A protein surface crowded with carboxylates, with a few nonpolar side chains among them, poses a chemical problem. A binder has to cover the greasy spots while leaving the nearby charges either paired or in contact with water. Here the surface belongs to a DUF1694 domain-containing protein from Fusobacteriota, and the binder is a helical minibinder of 64 residues.

Target sequence: MNHLDLFDEKEKKMKQLYSIQHQKKYYLDEYRERVIIALKIDQLVEDEVYLEIIEAMKSNHAKLLKLRRDVGLKYLKPYIKEAEKLEFRYELVDGLSYLGDIGLVVVSDKSLDNEDDELVVRDMDQDFLDAGLGYEFSKNQNKSICNECYLKIEDKLPSYLNKFKRLNIIDKLLGTKCPVCRDRKKLGGNE

Starting binder: MLDDLPRAKARRIFARVRRIARRTGRAPPLSIEEALRVLEEFLSEGIPPREAMRRALDEFPRRR

Modelled complex:
């Protein structure tokens, strides 16, 4: 049994604890098998529109874009504009009754074989792992890091560089250490 | 730095779009390697990375 199987078992247990009605409260009043793709609220407030959402709206059987109204129109407008360019129907929904942190779904007009799929667009941890930088980088977002680690992000994942600061002379004088280097030793260890 | 689209990110987006196409009953799009070659061609023409990615994604099958 690998780690993915263990996580799948925990997810299945949580689904067993929820009724069909709770599933719909998680996916903005849609059954999971009708969701092509989803975004979390914290992804919606990022500066750039996720291209995966635009492509999902173009996909076969895509019928509706649902957007959680309480995210704020400022952040929803870029996705609404893309839907309008595609003549794709969209609906703003009230978020006060929904569970979790899903802010956007693209809905299918047919049931899909979604049981084993992750419906939320990529997470930062996976992007860092794919680039060979590891969890110690993504774990320490919004922190000041040493020049060596900063340059690694600049080389491999420049689009994430704005989520990191560089240690300055004052930080070094106060004894501040690079959290990425610290955590690399804890996670990997020189054994 | 600011205009670079990391190759790993591009590969991940193409993989997600390919999975969406399969789940929705479409013929599979270009292979990931073919899509990356198309992206690199647009980049070599001086097209900015985000627009190059949009254009490479347009090479995938569209709704009928």
């Amino acid at each position: 049994m690998n780690h993915l199987d263990l996580f799948d078992e925990k997810e299945k247990k949580m689904k067993q604890l929820y009724s069909i009605q709770h599933q719909k409260k998680y996916y903005l009043d849609e059954y999971r098998e009708r969701v092509i793709i989803a975004l979390k609220i914290d992804q919606l407030v990022e500066d750039e529109v996720y291209l995966e959402i635009i492509e999902a709206m173009k996909s076969n059987h895509a019928k509706l874009l649902k957007l959680r109204r309480d995210v704020g129109l400022k952040y929803l407008k870029p996705y609404i504009k893309e839907a309008e360019k595609l003549e794709f129907r969209y609906e703003l929904v009230d978020g006060l009754s929904y569970l979790g942190d899903i802010g956007l779904v693209v809905v299918s007009d047919k049931s899909l074989d979604n049981e084993d799929d992750e419906l939320v667009v990529r997470d930062m941890d996976q992007d860092f792992l794919d680039a060979g930088l590891g969890y110690e980088f993504s774990k320490n977002q919004n922190k000041s890091i040493c020049n060596e680690c900063y340059l690694k992000i600049e080389d491999k994942l420049p689009s994430y560089l704005n989520k990191f600061k560089r240690l300055n002379i004052i930080d070094k004088l106060l004894g501040t250490k690079c959290p990425v280097c610290r955590d690399r030793k804890k996670l990997g260890g020189n054994e | 730095m600011l205009d670079d689209l990391p190759r790993a990110k591009a590969r991940r987006i193409f993989a997600r779009v390919r999975r969406i196409a399969r789940r929705t009953g479409r013929a599979p799009p270009l292979s990931i390697e073919e899509a990356l070659r198309v992206l690199e061609e647009f980049l070599s023409e001086g097209i900015p990375p985000r627009e190059a990615m949009r254009r490479a994604l347009d090479e995938f099958p569209r709704r009928r």

Every structure and change in binding described here is a computational prediction, and none has been measured in the lab.

At the start, the binder's first helix lays Ile13, Val17 and Ile20 against the target's Glu52, Glu55 and Ile36, while its third helix gathers around target Leu51. Each new design makes substitutions in the working design, the best binder up to that point.

Is R26Q predicted to improve binding, or is it a liability?

Result: It improves predicted binding and enters the working design. In the loop after the first helix, binder Arg26 rests against target Asn60. Glutamine keeps that contact, reaches target Ser59 and hydrogen bonds to the Asn60 backbone, although binder Thr24 loses its own backbone hydrogen bond to Asn60. A neutral amide plausibly suits this polar, uncharged pair better than a long cation does.

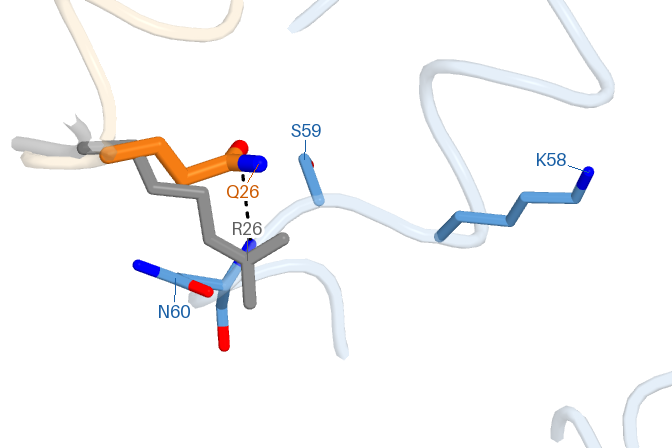
R26Q beside target Lys58, Ser59 and Asn60, with the old side chain in gray, the new one in orange and the target's residues in blue. In every panel, a dashed line is a polar contact in that particular model; some don't hold up in repeat predictions, and the text doesn't count them.

Is the V17K variant predicted to be an improvement on the working design?

Result: No, it is roughly equal, and Val17 stays. This first-helix valine lies against target Glu55. Lysine preserves the contact and adds a salt bridge, but the binder shifts and its Thr24 leaves target Ser59. The new charge pair may only repay the cost of that movement and of shedding water.

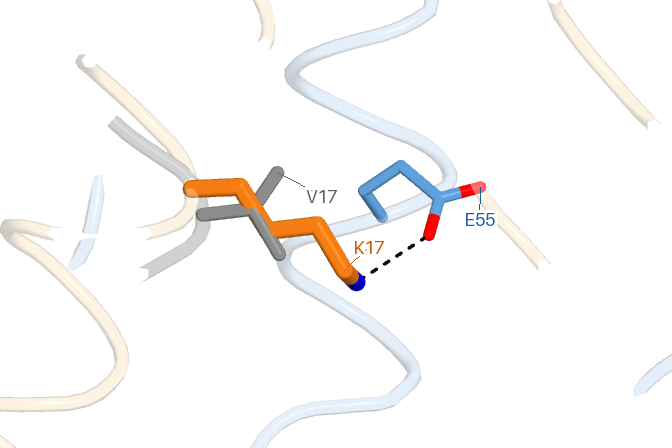
V17K next to target Glu55.

Does I20W give this binder better predicted affinity than the working design has?

Result: No, far poorer affinity, so Ile20 remains. From the first helix, the isoleucine nestles against target Ile36 and Ala56, a small nonpolar patch. The tryptophan variant cannot be placed reliably on the target, so its contacts are unknown. A reasonable inference is that the indole is too large for the space.

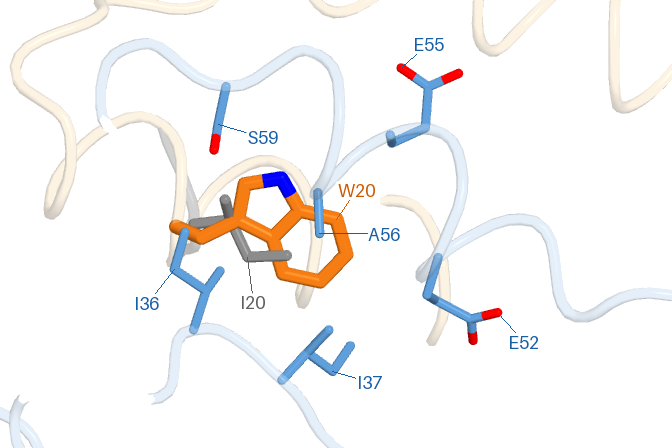
I20W laid onto the earlier design's pose, among target Ile36, Ile37, Glu52, Glu55, Ala56 and Ser59.

Assume R19F and Q26S are introduced together. Is binding predicted to drop?

Result: Yes, it is predicted to drop, and neither is kept. On the first helix, binder Arg19 only grazes target Asp117, whereas phenylalanine lies against Glu115 and Glu118. In the binder's loop, serine scarcely reaches target Asn60, giving up glutamine's hydrogen bond and its contact with Ser59. Binder Arg16 also loses a hydrogen bond to the backbone of target Val120. The shortened loop side chain is a plausible cause, but the two effects cannot be separated.

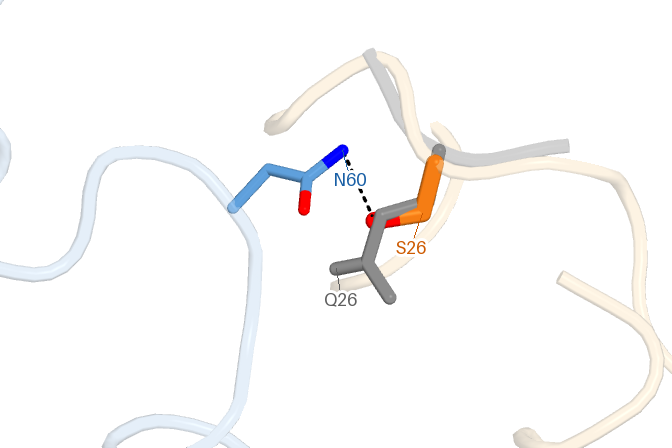
Q26S near target Asn60, with the old binder laid onto the new pose.

In the computational model, does L57W tighten or loosen the complex?

Result: It loosens the complex greatly and is discarded. Binder Leu57, on the third helix, touches target Leu51 and Glu55, and so does tryptophan. The differences appear on the first helix: despite some new contacts, binder Ile13 leaves target Glu52 and binder Ile20 leaves target Ile36. The bulky ring may disturb how the two helices sit together on the target.

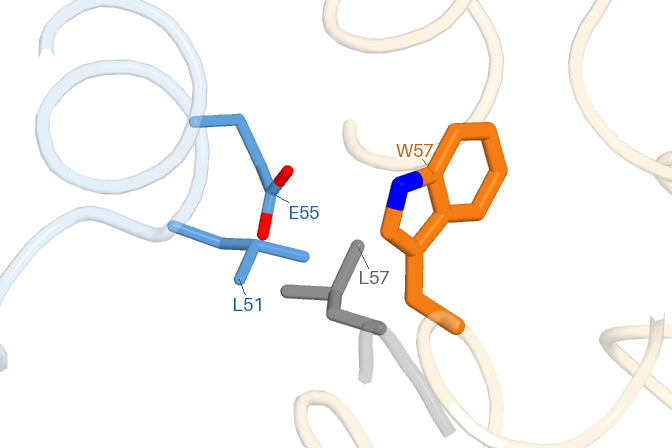
L57W against target Leu51 and Glu55, with the old binder laid onto the new pose.

Do R23L and R50Q together improve predicted binding, or are they a liability?

Result: They improve it, and both are carried forward. Near the end of the first helix, binder Arg23 hydrogen bonds to target Asn114 and pairs with Asp117, while leucine simply rests against both. On the third helix, Gln50 gives up arginine's salt bridge to target Glu48 and its hydrogen bond to the Val49 backbone.

Other charges step in. Binder Arg22 now pairs with target Asp117, and binder Arg16 trades hydrogen bonds to the target's backbone for a salt bridge with Glu52. This rearrangement may explain the gain, though neither substitution can be credited alone.

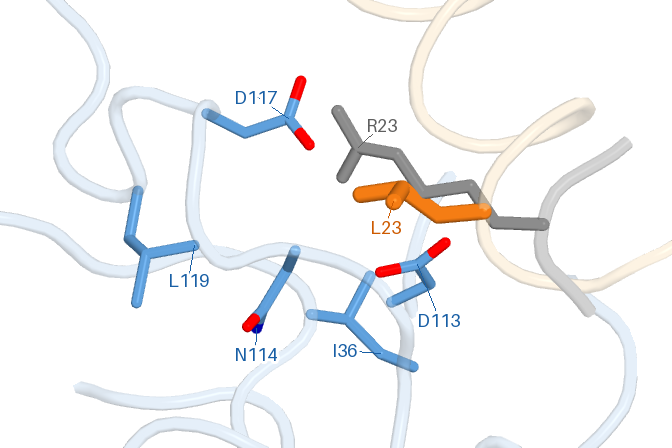
R23L among target Ile36, Asp113, Asn114, Asp117 and Leu119.

Would a variant carrying I13H and T24L be predicted to improve on the working design?

Result: No, it is a large step backward, and both are dropped. On the first helix, binder Ile13 contacts target Glu52, and binder Thr24 fits against target Ile36, Ser59 and Asn60. No dependable arrangement of the complex emerges for the variant. Histidine may pack poorly where isoleucine sits, leucine may crowd the threonine's partly polar niche, or both.

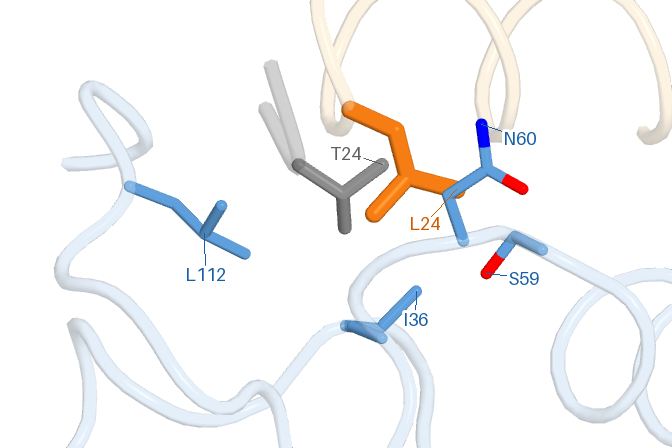
T24L beside target Ile36, Ser59, Asn60 and Leu112.

Do M1R and D58I give the binder better computed affinity?

Result: No, about equal affinity, so the working design stands. At the binder's amino terminus, Met1 touches target Leu187, while arginine finds no lasting partner. On the third helix, binder Asp58 pairs with target Lys58 but also sits near the like charge of target Glu55. Isoleucine removes an attraction and a repulsion together, which may roughly cancel.

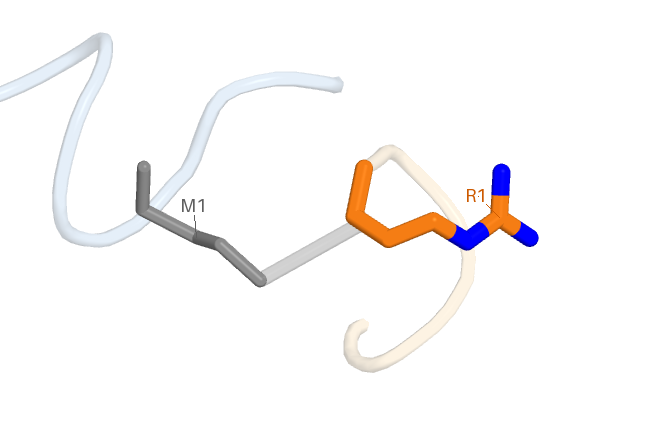
M1R with the old binder laid onto the new pose and no target residue near enough to draw.

Suppose L5D and R54Y are introduced. Is binding predicted to drop?

Result: No, it is predicted to stay level, and neither is adopted. Binder position 5, early in the first helix, makes no consistent contact as leucine or aspartate. On the third helix, Tyr54 retains arginine's packing against target Leu51 but lacks its salt bridge to Glu82. The binder shifts and its first-helix arginines change partners. The Glu82 bridge therefore looks dispensable, at least in this combination.

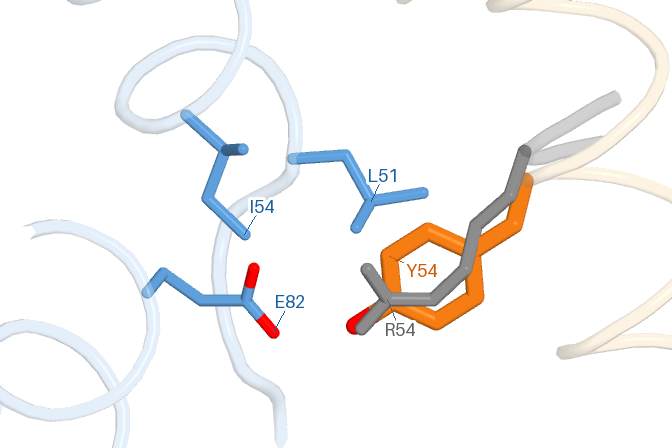
R54Y near target Leu51, Ile54 and Glu82.

Does R19Y tighten or loosen the modelled complex?

Result: Neither; it is about as tight as before, and Arg19 stays. This first-helix arginine now rests on target Asp117. Tyrosine instead meets target Glu115 and Glu118 and hydrogen bonds to the Glu115 backbone. Binder Lys9 gains a salt bridge to target Asp125, while binder Arg22 loses its bridge to Asp117. One set of contacts seems to replace another of similar worth.

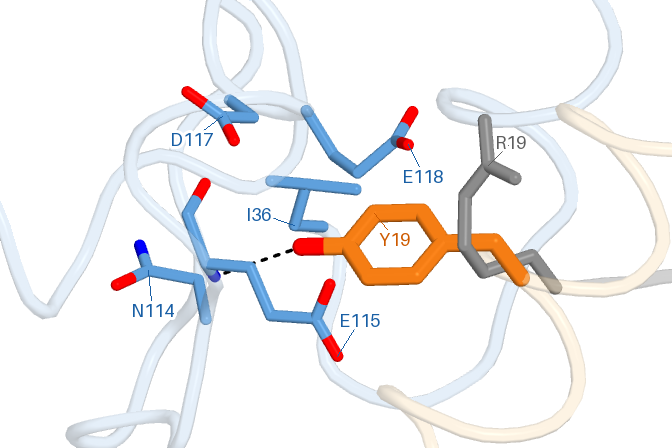
R19Y among target Ile36, Asn114, Glu115, Asp117 and Glu118.

Is the pairing of L5R and V17L expected to improve binding, or is it a liability?

Result: It is a predicted liability and is set aside. Both positions lie on the binder's first helix. Arg5 just brushes target Leu129, where leucine has no regular partner, and Leu17 touches target Glu52 and Glu55 as valine does. Elsewhere, binder Ile20 loses target Ala56 and binder Arg54 loses target Leu51. Leucine's shape may nudge the helix away, but length alone is an unlikely explanation because lysine is tolerated there, and L5R may contribute.

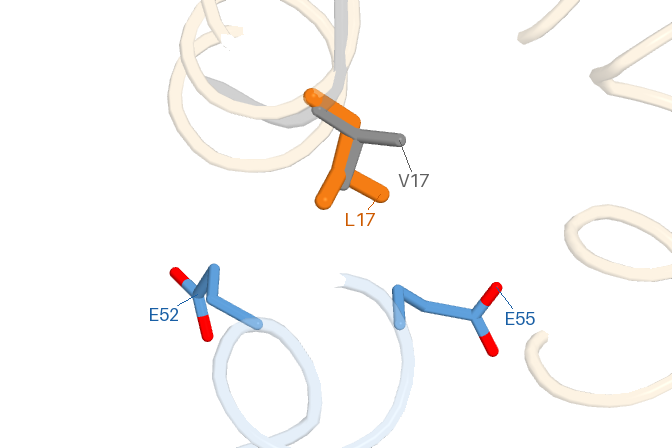
V17L against target Glu52 and Glu55.

Is the L57F variant predicted to be an improvement on the working design?

Result: No, it is a large step backward, and Leu57 is retained. Phenylalanine meets the same target residues from the third helix, Leu51 and Glu55, and the binder's amino-terminal end even gains contacts. The contacts do not explain the loss. Since tryptophan also fares badly here, the site appears to prefer an aliphatic side chain to a broad, rigid ring.

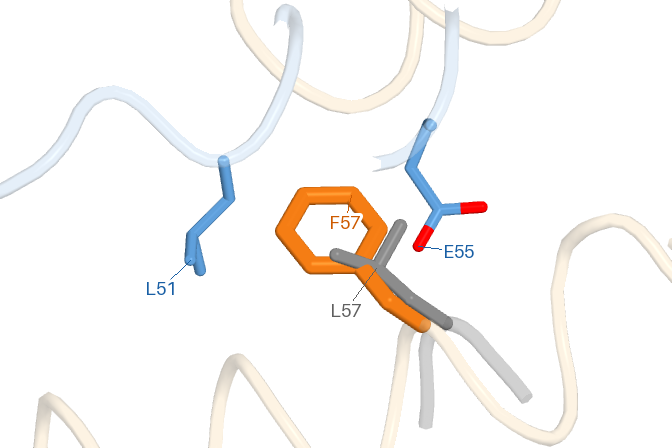
L57F against target Leu51 and Glu55.

Do T24S and R54Y give better predicted affinity than the working design has?

Result: No, far poorer affinity, and neither is kept. At the end of the binder's first helix, Ser24 hydrogen bonds to target Ser59 and the Asn60 backbone, but lacks threonine's contact with Ile36. Binder Tyr54 again keeps target Leu51 and loses Glu82. Because R54Y is neutral alongside L5D, suspicion falls on threonine's missing methyl group, although T24S is not tested alone. New hydrogen bonds evidently do not guarantee a better design.

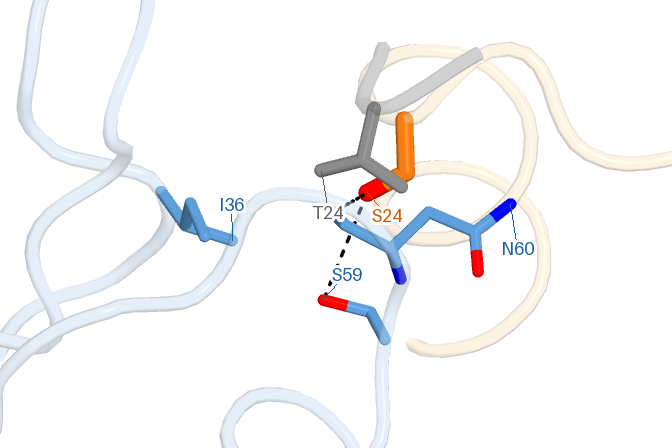
T24S beside target Ile36, Ser59 and Asn60.

Assume M1Y and L23A are made together. Is binding predicted to drop?

Result: Yes, it is predicted to drop, so the working design is unchanged. Tyrosine at the binder's terminus loses methionine's contact with target Leu187. On the first helix, alanine gives up leucine's packing against target Asn114 and Asp117 and only skims Leu112. The binder shifts, and its Arg22 parts from target Asp117. Losing the Met1 contact is tolerated in the design with M1R, which suggests that the smaller side chain at position 23 matters more.

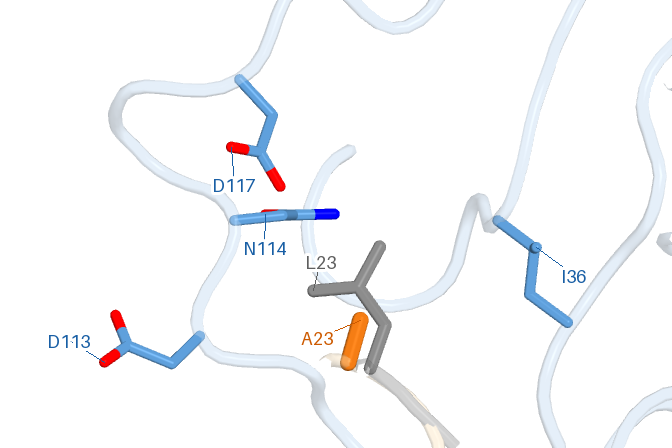
L23A near target Ile36, Asp113, Asn114 and Asp117.

In the model, do M53K and P61M tighten or loosen the complex?

Result: They tighten it, and both join the working design. On the binder's third helix, Lys53 rests against target Leu51 as methionine does, and Met61 lightly touches target Glu55, where proline has no stable contact. Binder Gln50 now meets target Glu48 and hydrogen bonds to the Val49 backbone, and binder Arg19 bonds to the backbone of target Glu118, though binder Gln26 slips off Ser59. Lysine may offer hydrocarbon packing plus a charge suited to an acidic neighbourhood, and removing proline may steady the helix. Either or both could be responsible.

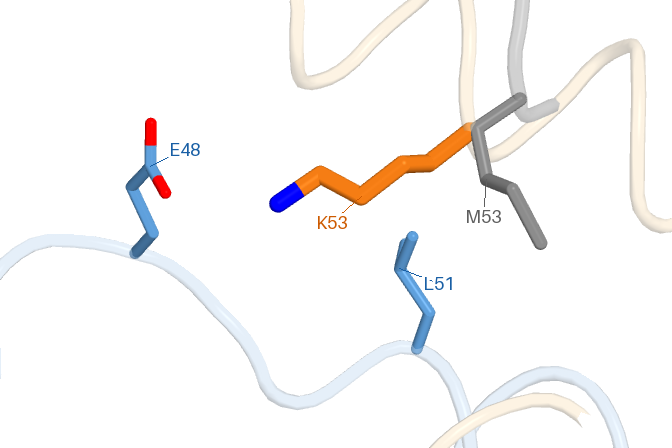
M53K beside target Glu48 and Leu51.

Are V17Y and R19K predicted to improve binding, or are they a liability?

Result: They are a severe liability in the prediction and are rejected. On the first helix, binder Val17 sits against target Glu52 and Glu55, while binder Arg19 touches target Asp117 and bonds to the Glu118 backbone. The variant's placement is too uncertain to read contacts from. A large ring in valine's space is a likely difficulty, but the change to lysine cannot be cleared.

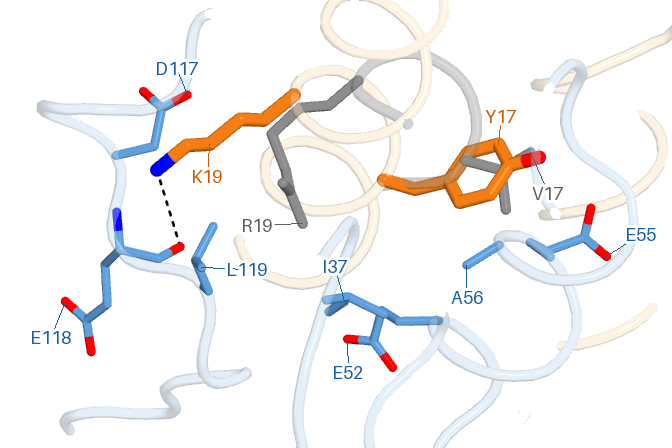
V17Y and R19K among target residues including Glu52, Glu55, Ala56, Asp117 and Glu118.

The best design overall carries R23L, R26Q, R50Q, M53K and P61M. It is predicted to bind far better than the starting binder, and its interface is modelled with confidence.

Final binder: MLDDLPRAKARRIFARVRRIARLTGQAPPLSIEEALRVLEEFLSEGIPPQEAKRRALDEFMRRR

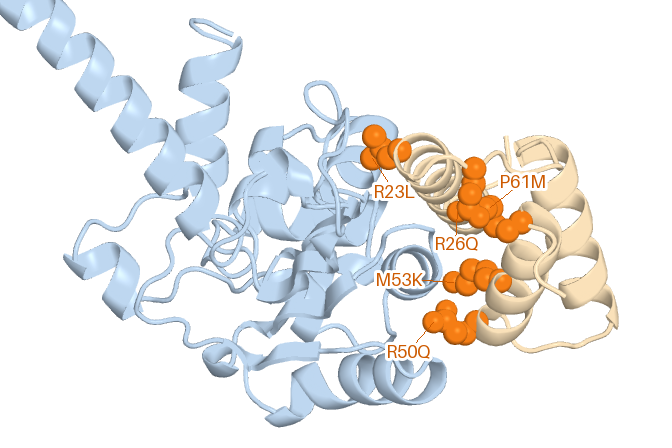
The whole final complex, with the target in pale blue, the binder in pale orange and the side chains that differ from the start as orange spheres.

For this target, the predictions favor a closely fitted centre of modest side chains. On the binder's first helix, that means Ile13 and Val17 along the target's Glu52 and Glu55, Ile20 against Ile36 and Ala56, and Thr24 beside Ser59 and Asn60. On the third helix, it means Leu57 against target Leu51 and Glu55. The evidence is most direct at binder positions 20 and 57, and at 26, where glutamine is preferred to arginine next to target Asn60. Paired substitutions also support leucine at binder position 23, glutamine at 50, lysine at 53 and methionine at 61.

Around that centre, the favored design meets the target's acids with long, positive side chains: binder Lys9 and Arg12 with Asp127, Arg16 with Glu52 and Asp123, and Arg22 with Asp117. An extra salt bridge or hydrogen bond is not reliably a gain, however, and positions 19, 54 and 58 can change in some designs with little effect. The predictions argue against tryptophan at binder position 20 and aromatic rings at 57, and more tentatively against leucine or tyrosine at 17, shrinking 23 or 26, and replacing Thr24 with serine or leucine.